# Building a nanobody interface on RNA polymerase subunit sigma-70

The target is the RNA polymerase subunit sigma-70, the protein that guides bacterial polymerase to promoters; the chain shown may be only one domain of it. The binder is a nanobody, numbered sequentially along its chain.

Target sequence: MAKSKEKTADSIKREKKFKQLKADLLNQLERSGNEKSYYVDLINDYMHLYITKTLLQEDINVRGVRVKYDNGGGQCGFKKNDSVEQLLKVNTQMLKILEALEISPDVDDDLEDDEL

Starting binder sequence: QVQLVETGGGLVQAGGSLRLSCAASGRTSSINIMAWFRQAPGTEREFVALIARLGVILYADSVKGRFVISRDNDKNMAYLQMNSLKSEDTAIYYCGAVSLNSDVFSGLGISPDYWGQGTQVTVSS

Structure prediction before any mutation:
């Protein structure tokens, strides 16, 4: 039986943090007047990458950055966790999407603002 | 061009704590990842921890649970809180940075574009 607190893509989509982040990005897009469908597609891509980022981070939190392997033929040791490279690529792509949307993560405190 | 300056190194008793700081200056808007590496005499420089602008955090297995990396993007600072220090943590600690347009990995390791000069951490028993 798996530990009940492991996240899935579906559970991440239901989190308040996920919904608020998506709403904040859409609100910033609306305020800037850039509501073309391409920009909405970029936000959707960002949110899909956010899910992937979350799952990869959890894998690394559990397995670490180097993982033990044993091929059963007397060869064992440690190798790089493949999730590390993928997580860093996902992070870079998410940052590039924010740049394309003209949003800077360094100056965008509104993403955590819950003054509704 | 980015410049990195580490502070906070020193001598500490085993079981103690230190906090390292890394200040970035210059064209810092291009920095994606800030990282800590360390090098003990006679060894290769090894990865310790990294933090990306969007909050990705990774640790070497040898420090996980004892070290905490954090970042202040507005101040272009990275911090390494080192707790429960052991004699094997003795090393020169280097801050590194990876630009947005650079590959993070080169060969078998994380490959910073910029390095600080390092700060000595010595853990006595």
């Amino acid at each position: 039986m798996a530990k009940s607190k492991e996240k899935t893509a579906d559970s991440i989509k239901r989190e308040k943090k996920f919904k608020q982040l998506k709403a904040d990005l859409l609100n910033q897009l609306e305020r800037s007047g850039n509501e073309k469908s391409y920009y909405v597609d970029l936000i959707n891509d960002y949110m899909h990458l956010y899910i992937t980022k979350t799952l990869l981070q959890e894998d690394i939190n559990v397995r670490g950055v180097r993982v033990k392997y044993d091929n059963g033929g007397g060869q064992c040791g440690f190798k790089k966790n493949d999730s590390v490279e993928q997580l860093l690529k996902v992070n870079t792509q998410m940052l590039k999407i924010l740049e394309a949307l003209e949003i800077s993560p360094d100056v965008d405190d509104d993403l955590e603002d819950d003054e509704l | 061009q980015v410049q990195l300056v580490e502070t906070g190194g020193g001598l500490v008793q085993a079981g103690g704590s230190l906090r390292l700081s890394c200040a970035a200056s210059g064209r810092t808007s291009s920095i994606n990842i800030m990282a800590w590496f360390r090098q003990a005499p006679g060894t290769e420089r090894e990865f310790v921890a990294l933090i990306a602008r969007l909050g990705v955090i990774l640790y070497a297995d040898s420090v996980k649970g004892r070290f905490v990396i954090s970042r202040d993007n507005d101040k272009n600072m990275a911090y390494l809180q080192m707790n429960s220090l052991k004699s094997e943590d003795t090393a020169i600690y280097y801050c590194g940075a990876v630009s947005l347009n650079s590959d993070v990995f080169s060969g078998l390791g994380i490959s910073p574009d910029y390095w600080g000069q390092g700060t000595q951490v010595t853990v006595s028993s």

Every structure and binding effect described here was computed, not measured.

The site on the target is mostly helical. Its greasy centre is L87, L88 and L95, with N91 and T92 among them and K96 and E99 at one end. A second helix offers K53, Q57 and I60, and the chain from N61 to R66 lies alongside, with K80 nearby. In the starting model, binder CDR1 reached N91, T92 and L95 through N32. CDR2 lay over both helices, CDR3 covered L88 and L95, and framework residues D61 and K64 hydrogen-bonded to the target's backbone at V65 and N61.

## Trial 1: L58I

In silico, the L58I variant's affinity improved over the starting design, and it became the incumbent. Position 58 ends CDR2. The old leucine packed against target I60 and L88; isoleucine kept both and added L87, while binder F105 lost its packing on K80. The two side chains are equal in size and similarly greasy, so the gain probably reflects a better fit of shape.

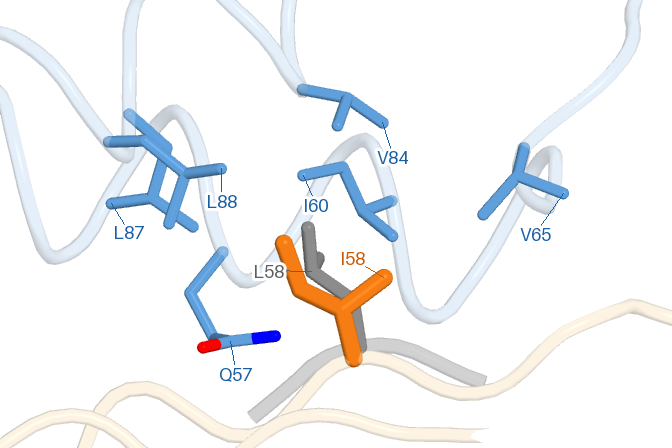
The L58I edit, with the old side chain in gray, the new one in orange and target residues in blue, including I60, L87 and L88. Dashes in these pictures mark polar contacts in a single prediction; the text goes by what most predictions agree on, which may be fewer bonds.

## Trial 2: N32V, L100W and V104N

The predicted outcome of N32V, L100W and V104N together was no real change in binding to the target, so the incumbent stayed. In CDR1, V32 gave up N32's hydrogen bonds to N91 and T92 but still packed on L95. In CDR3, W100 extended L100's packing on L95 to K96 and E99, whereas N104 lost V104's contact with L88. The broad tryptophan may have offset the lost hydrogen bonds, though the edits were not separated.

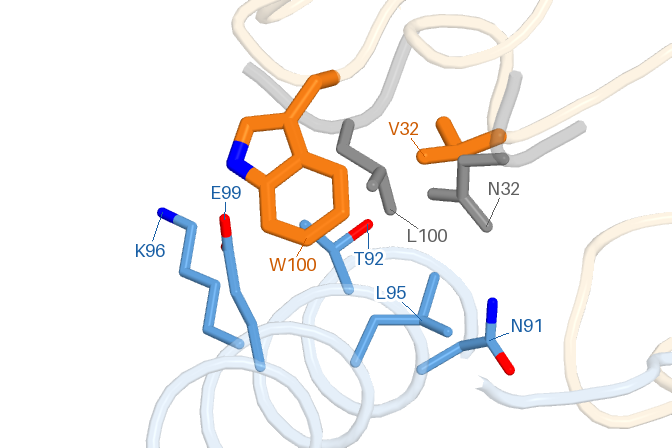
The L100W and N32V edits beside target residues N91, T92, L95, K96 and E99.

## Trial 3: N32Q and A52L

N32Q with A52L was predicted to weaken binding to the target severely, and the incumbent stayed. Q32 lost the hydrogen bonds to N91 and T92 and only grazed N91 and L95. L52, in CDR2, gained packing on L88 and N91. Around it, however, L50 came off L88, R53 came off L95, and L54's backbone lost its hydrogen bond to K53. Both new side chains are larger, and that bulk may have displaced the loops; which edit did more is unknown.

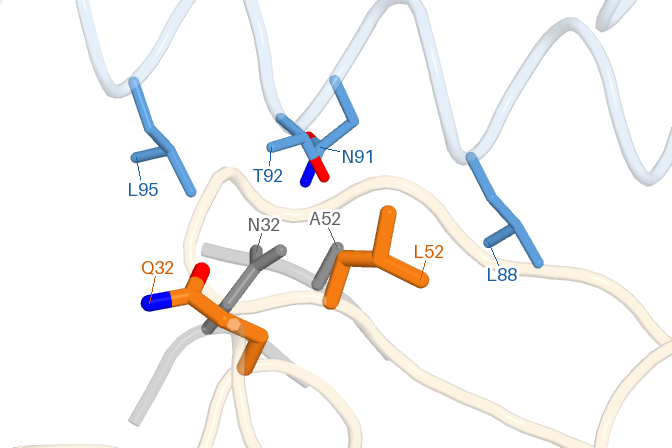
The N32Q and A52L edits beside target residues L88, N91, T92 and L95.

## Trial 4: D103E

In silico, the D103E variant's affinity was on par with the incumbent's, which stayed in place. Position 103 is in CDR3, and neither aspartate nor the longer glutamate held a steady contact with the target. F105 lost its packing on V84. With the same charge and no partner in reach, little change is unsurprising.

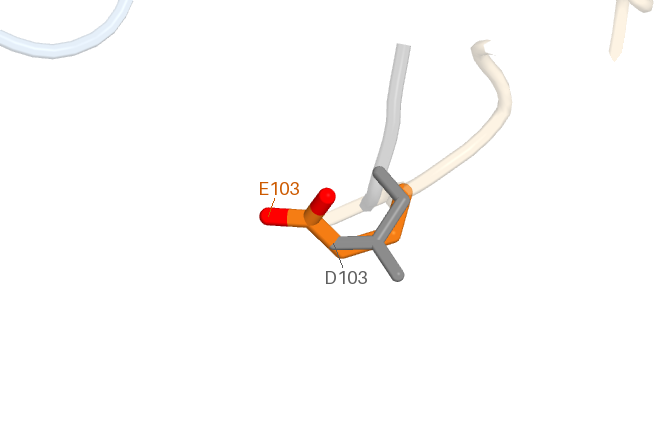
The D103E edit, with no target residue close enough to be drawn.

## Trial 5: N32D and D103E

The predicted outcome of N32D and D103E together was a gain in binding to the target, and the pair became the incumbent. D32 kept the hydrogen bond to N91 and the packing on L95 but dropped T92. E103 again touched nothing steadily, and R53 lost L95 while F105 lost V84. D103E had been neutral alone on this same background, so the gain points to N32D, or to the pairing. Aspartate matches asparagine in size but adds a negative charge, which may strengthen the bond to N91.

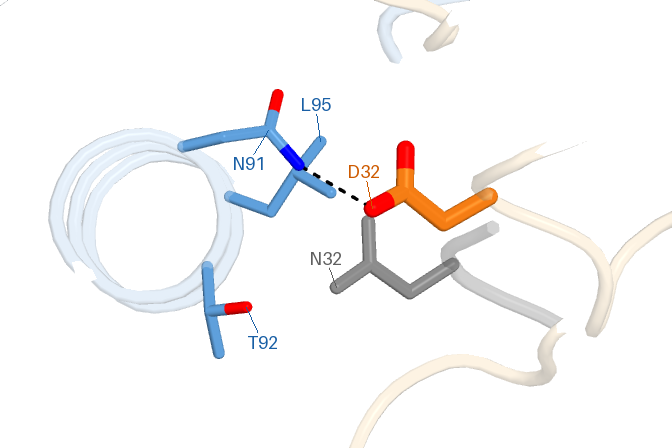
The N32D edit beside target residues N91, T92 and L95.

## Trial 6: G55A and V56W

G55A with V56W was predicted to weaken binding to the target, and the incumbent stayed. Both sit in CDR2. A55 lost G55's slight touch on Q57. W56 kept V56's packing on K53, L87 and N91 and added L88 and a hydrogen bond to N91. Against that, L54's backbone lost its hydrogen bond to K53, and D61 lost one to the backbone of R66. Tryptophan's bulk may have cost the loop more than its own contacts returned.

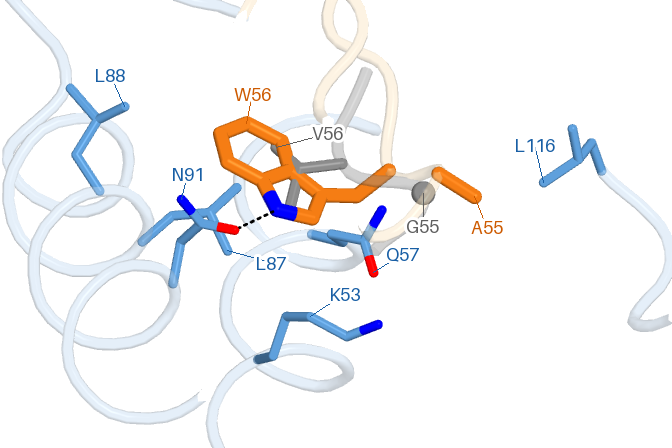
The V56W and G55A edits beside target residues including K53, Q57, L87, L88 and N91.

## Trial 7: I58L and V104G

In silico, the affinity of the variant carrying I58L and V104G declined sharply relative to the incumbent, which stayed. L58 kept I60 but lost L87 and L88, and G104 lost V104's packing on L88. D61's bond to the backbone of R66 and F105's packing on E85 went too. Both edits took greasy contact away from L88, a likely reason for the drop, but their shares cannot be told apart.

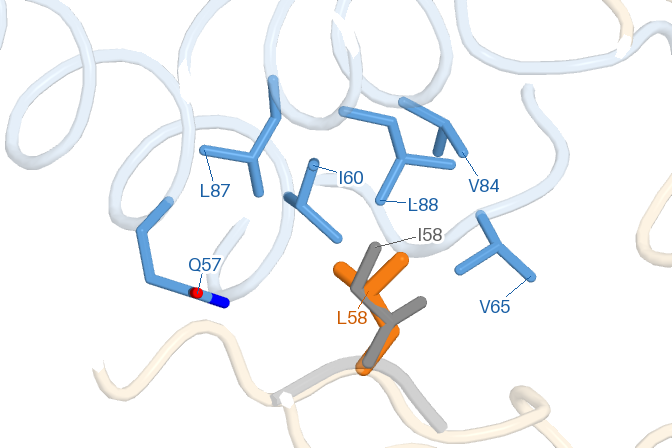
The I58L edit beside target residues including I60, V84, L87 and L88.

## Trial 8: N101Y

The predicted outcome of N101Y was no real change in binding to the target, and the incumbent stayed. In CDR3, N101 had only brushed K96, while Y101 packed on L95, K96 and E99. The larger aromatic ring explains the wider contact, but nothing in the contacts explains why it brought no benefit here.

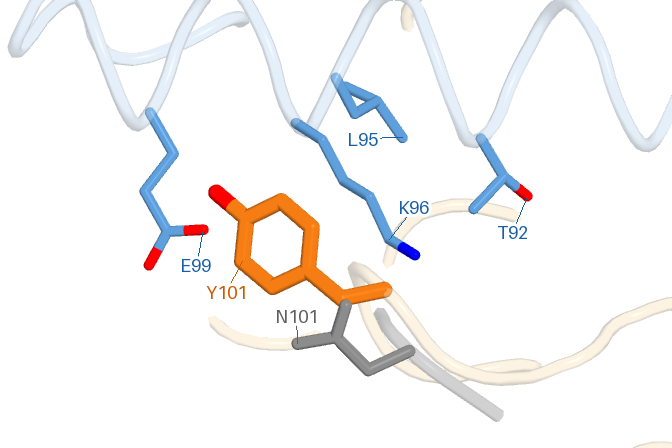
The N101Y edit beside target residues T92, L95, K96 and E99.

## Trial 9: R53L and I58E

R53L with I58E was predicted to weaken binding to the target severely, and the incumbent stayed. Before the edits, R53 formed a salt bridge with target D106, and I58 packed on I60, L87 and L88. The new model did not place the binder reliably, so its contacts cannot be read. Leucine cannot form the salt bridge, and glutamate puts a charge against a greasy patch; either or both may be to blame.

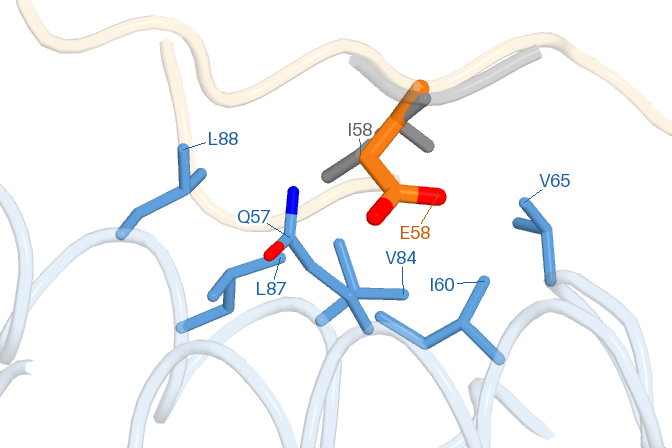
The I58E edit beside target residues including I60, V84, L87 and L88.

## Trial 10: G107E

In silico, the G107E variant's affinity was on par with the incumbent's, which stayed. G107, late in CDR3, had made a backbone hydrogen bond to K80. E107 lost it and merely skimmed R66 and K80, and F105 lost E85. Glutamate's attraction to these two basic residues may have made up for the missing bond.

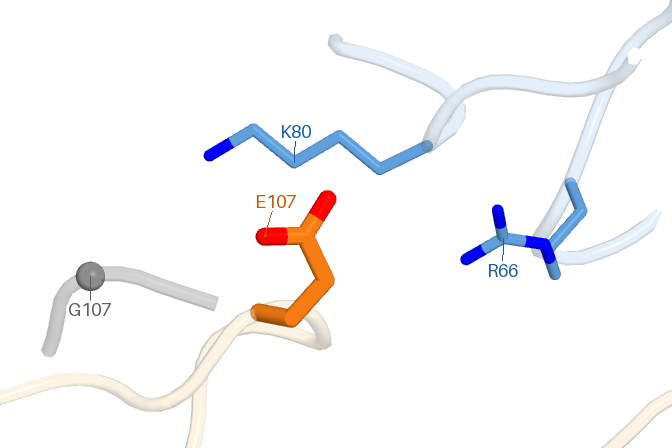
The G107E edit beside target residues R66 and K80, with the old binder laid onto the new pose.

## Trial 11: R27H, S29H and V56H

The predicted outcome of R27H, S29H and V56H together was a large loss of binding to the target, and the incumbent stayed. R27 and S29, in CDR1, had no steady target contact, whereas V56 packed on K53, L87 and N91. The new pose was too uncertain to compare. Swapping greasy valine for polar histidine is the likeliest cause, though it was not tested alone.

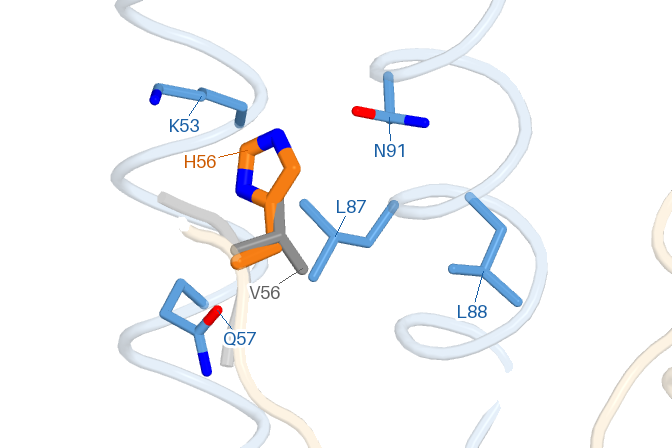
The V56H edit beside target residues K53, Q57, L87, L88 and N91.

## Trial 12: L50G and I110T

L50G with I110T was predicted to weaken binding to the target severely, and the incumbent stayed. L50, at the start of CDR2, had packed on L88, and I110, in CDR3, had just touched it. Again the model settled on no dependable placement. Glycine has no side chain to cover L88, which may account for much of the loss, but I110T also removed greasy surface.

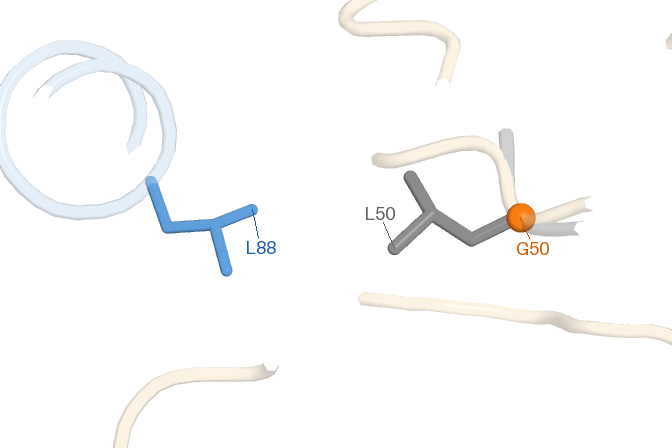
The L50G edit beside target residue L88.

## Trial 13: D32N, L54F and I110L

In silico, the affinity of the variant carrying D32N, L54F and I110L declined sharply relative to the incumbent, which stayed. N32 regained a hydrogen bond to T92 while keeping N91 and L95. F54 kept the backbone bond to K53 and the packing on M94 and L95, and added L98. L110 lost only a faint touch on L88. These contacts look as good as before, so they do not explain the fall.

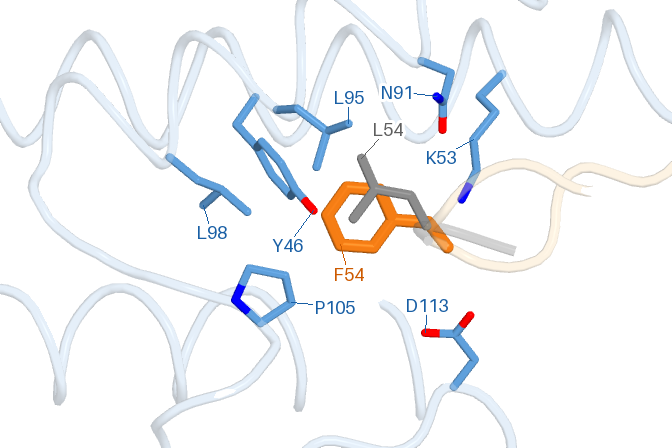
The L54F edit beside target residues including Y46, K53, N91, L95 and L98.

## Trial 14: S111D

The predicted outcome of S111D was no real change in binding to the target, and the incumbent stayed. Position 111, near the end of CDR3, had no steady target contact as serine or as aspartate. The added charge apparently had nothing close enough to act on.

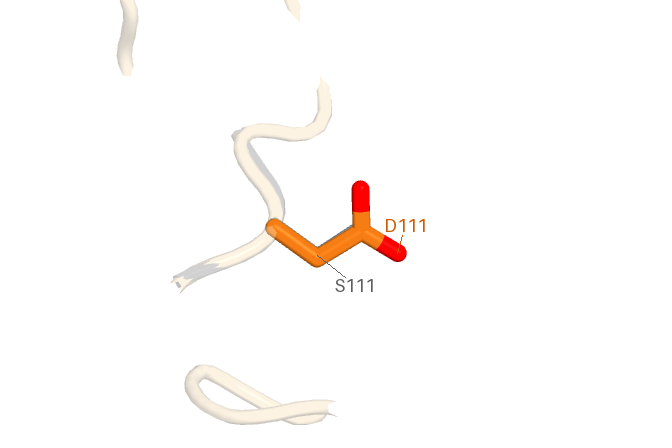
The S111D edit, with no target residue close enough to be drawn.

## Trial 15: D32L and I57T

D32L with I57T was predicted to weaken binding to the target, and the incumbent stayed. L32 packed on T92 and L95 but lost D32's hydrogen bond to N91. In CDR2, T57 kept the backbone hydrogen bond to Q57 that I57 had made. I33, R53 and I58 gained packing on L88, L95 and V84 respectively, while D61 lost the backbone of R66. Leucine's side chain cannot hydrogen-bond, which may be why the extra packing did not pay.

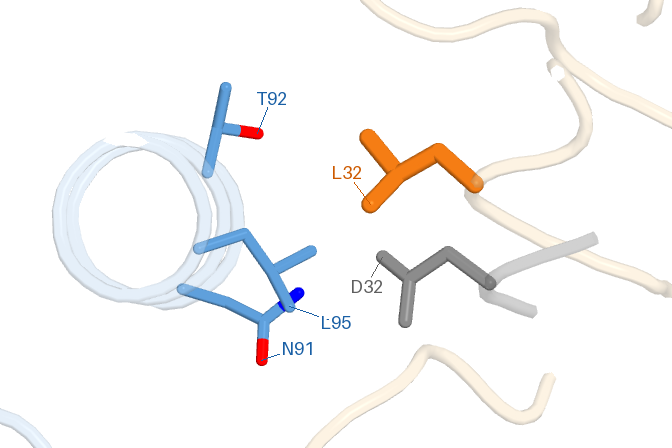
The D32L edit beside target residues N91, T92 and L95.

## Trial 16: S29R, I57V and I110M

In silico, the affinity of the variant carrying S29R, I57V and I110M was on par with the incumbent's, which stayed. R29 found no steady contact, V57 kept the backbone bond to Q57, and M110 touched L88 as lightly as I110 had. With the contacts essentially unchanged, so was the prediction.

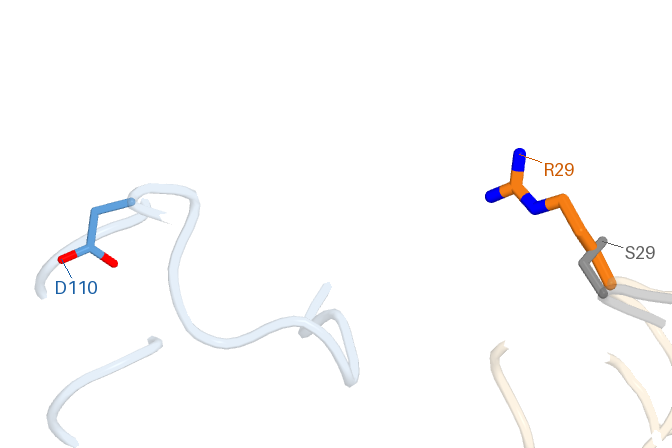
The S29R edit beside target residue D110.

## Trial 17: I57T, N101Y and V104D

The predicted outcome of I57T, N101Y and V104D together was a gain in binding to the target, and the trio became the incumbent. T57 kept its backbone bond to Q57. Y101 packed on L95, K96 and E99, where N101 had only brushed K96. D104 gave up V104's packing on L88. Nearby, S102 gained a backbone hydrogen bond to T92 and E103 a salt bridge with K96, while I58 lost I60 and F105 lost E85. The new polar and charged contacts may explain the gain. N101Y had been neutral alone, so credit belongs to the set.

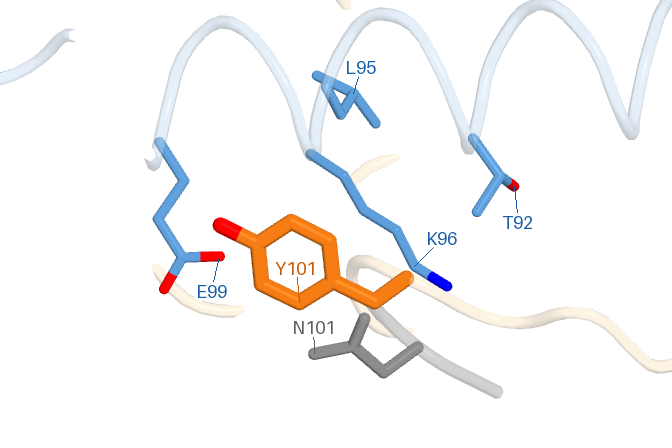
The N101Y edit beside target residues T92, L95, K96 and E99.

## Trial 18: G107E and S111D

G107E with S111D was predicted to leave binding to the target unchanged, and the incumbent stayed. This time E107 kept the backbone hydrogen bond to K80, and D111 again had no steady contact. Neither added charge found a new partner, which fits the flat result.

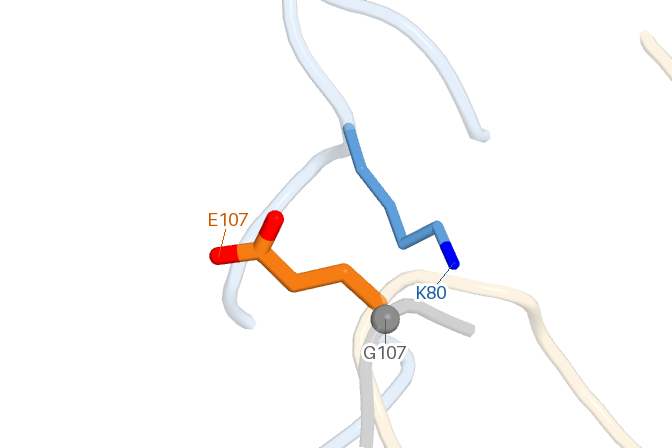
The G107E edit beside target residue K80.

## The final design

The best design was the one from trial 17, predicted to bind far more strongly than the start. It carries N32D, I57T, L58I, N101Y, D103E and V104D.

Final binder sequence: QVQLVETGGGLVQAGGSLRLSCAASGRTSSIDIMAWFRQAPGTEREFVALIARLGVTIYADSVKGRFVISRDNDKNMAYLQMNSLKSEDTAIYYCGAVSLYSEDFSGLGISPDYWGQGTQVTVSS

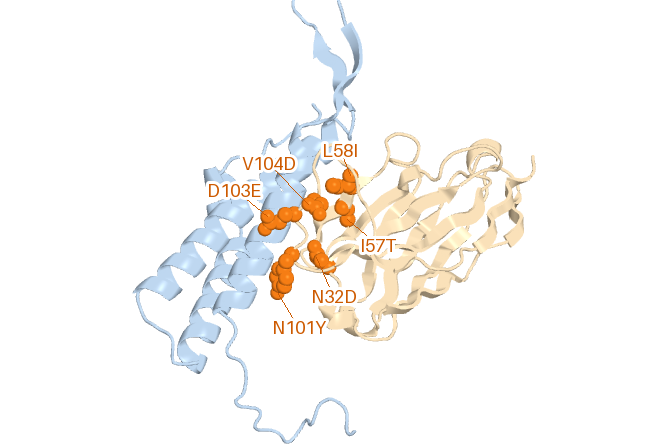
The whole final complex, with the target in pale blue, the binder in pale orange and the side chains that differ from the start as orange spheres.

## What this target wants from a binder

The predictions favor a greasy CDR2 over the target's leucines. Position 58 did best as isoleucine; leucine was poorer, and glutamate appeared only in a badly losing set. Position 56 suits a compact valine, since tryptophan and histidine both came in losing sets. Leucine at 50 looks worth keeping over L88, though its replacement by glycine was never tested alone.

At position 32, the predictions favor a short, charged aspartate facing N91 and L95. Glutamine and leucine there came in losing combinations, as did a return to asparagine.

CDR3 should meet the K96 end of the helix with an aromatic residue at 101 and an acid at 103. Each was neutral alone, and their contacts came together only in the trio of trial 17. Position 104 can give up its packing on L88, but glycine there came in a losing set.

Position 57 tolerates isoleucine, valine or threonine, as its backbone makes the bond to Q57. Charges at 107 and 111 brought nothing. D61, K64 and F105 were never edited and still contact the target in the final model, so they are best left alone. Above all, avoid bulk at 52 and 56, where it came with lost contacts nearby, and charge at 58.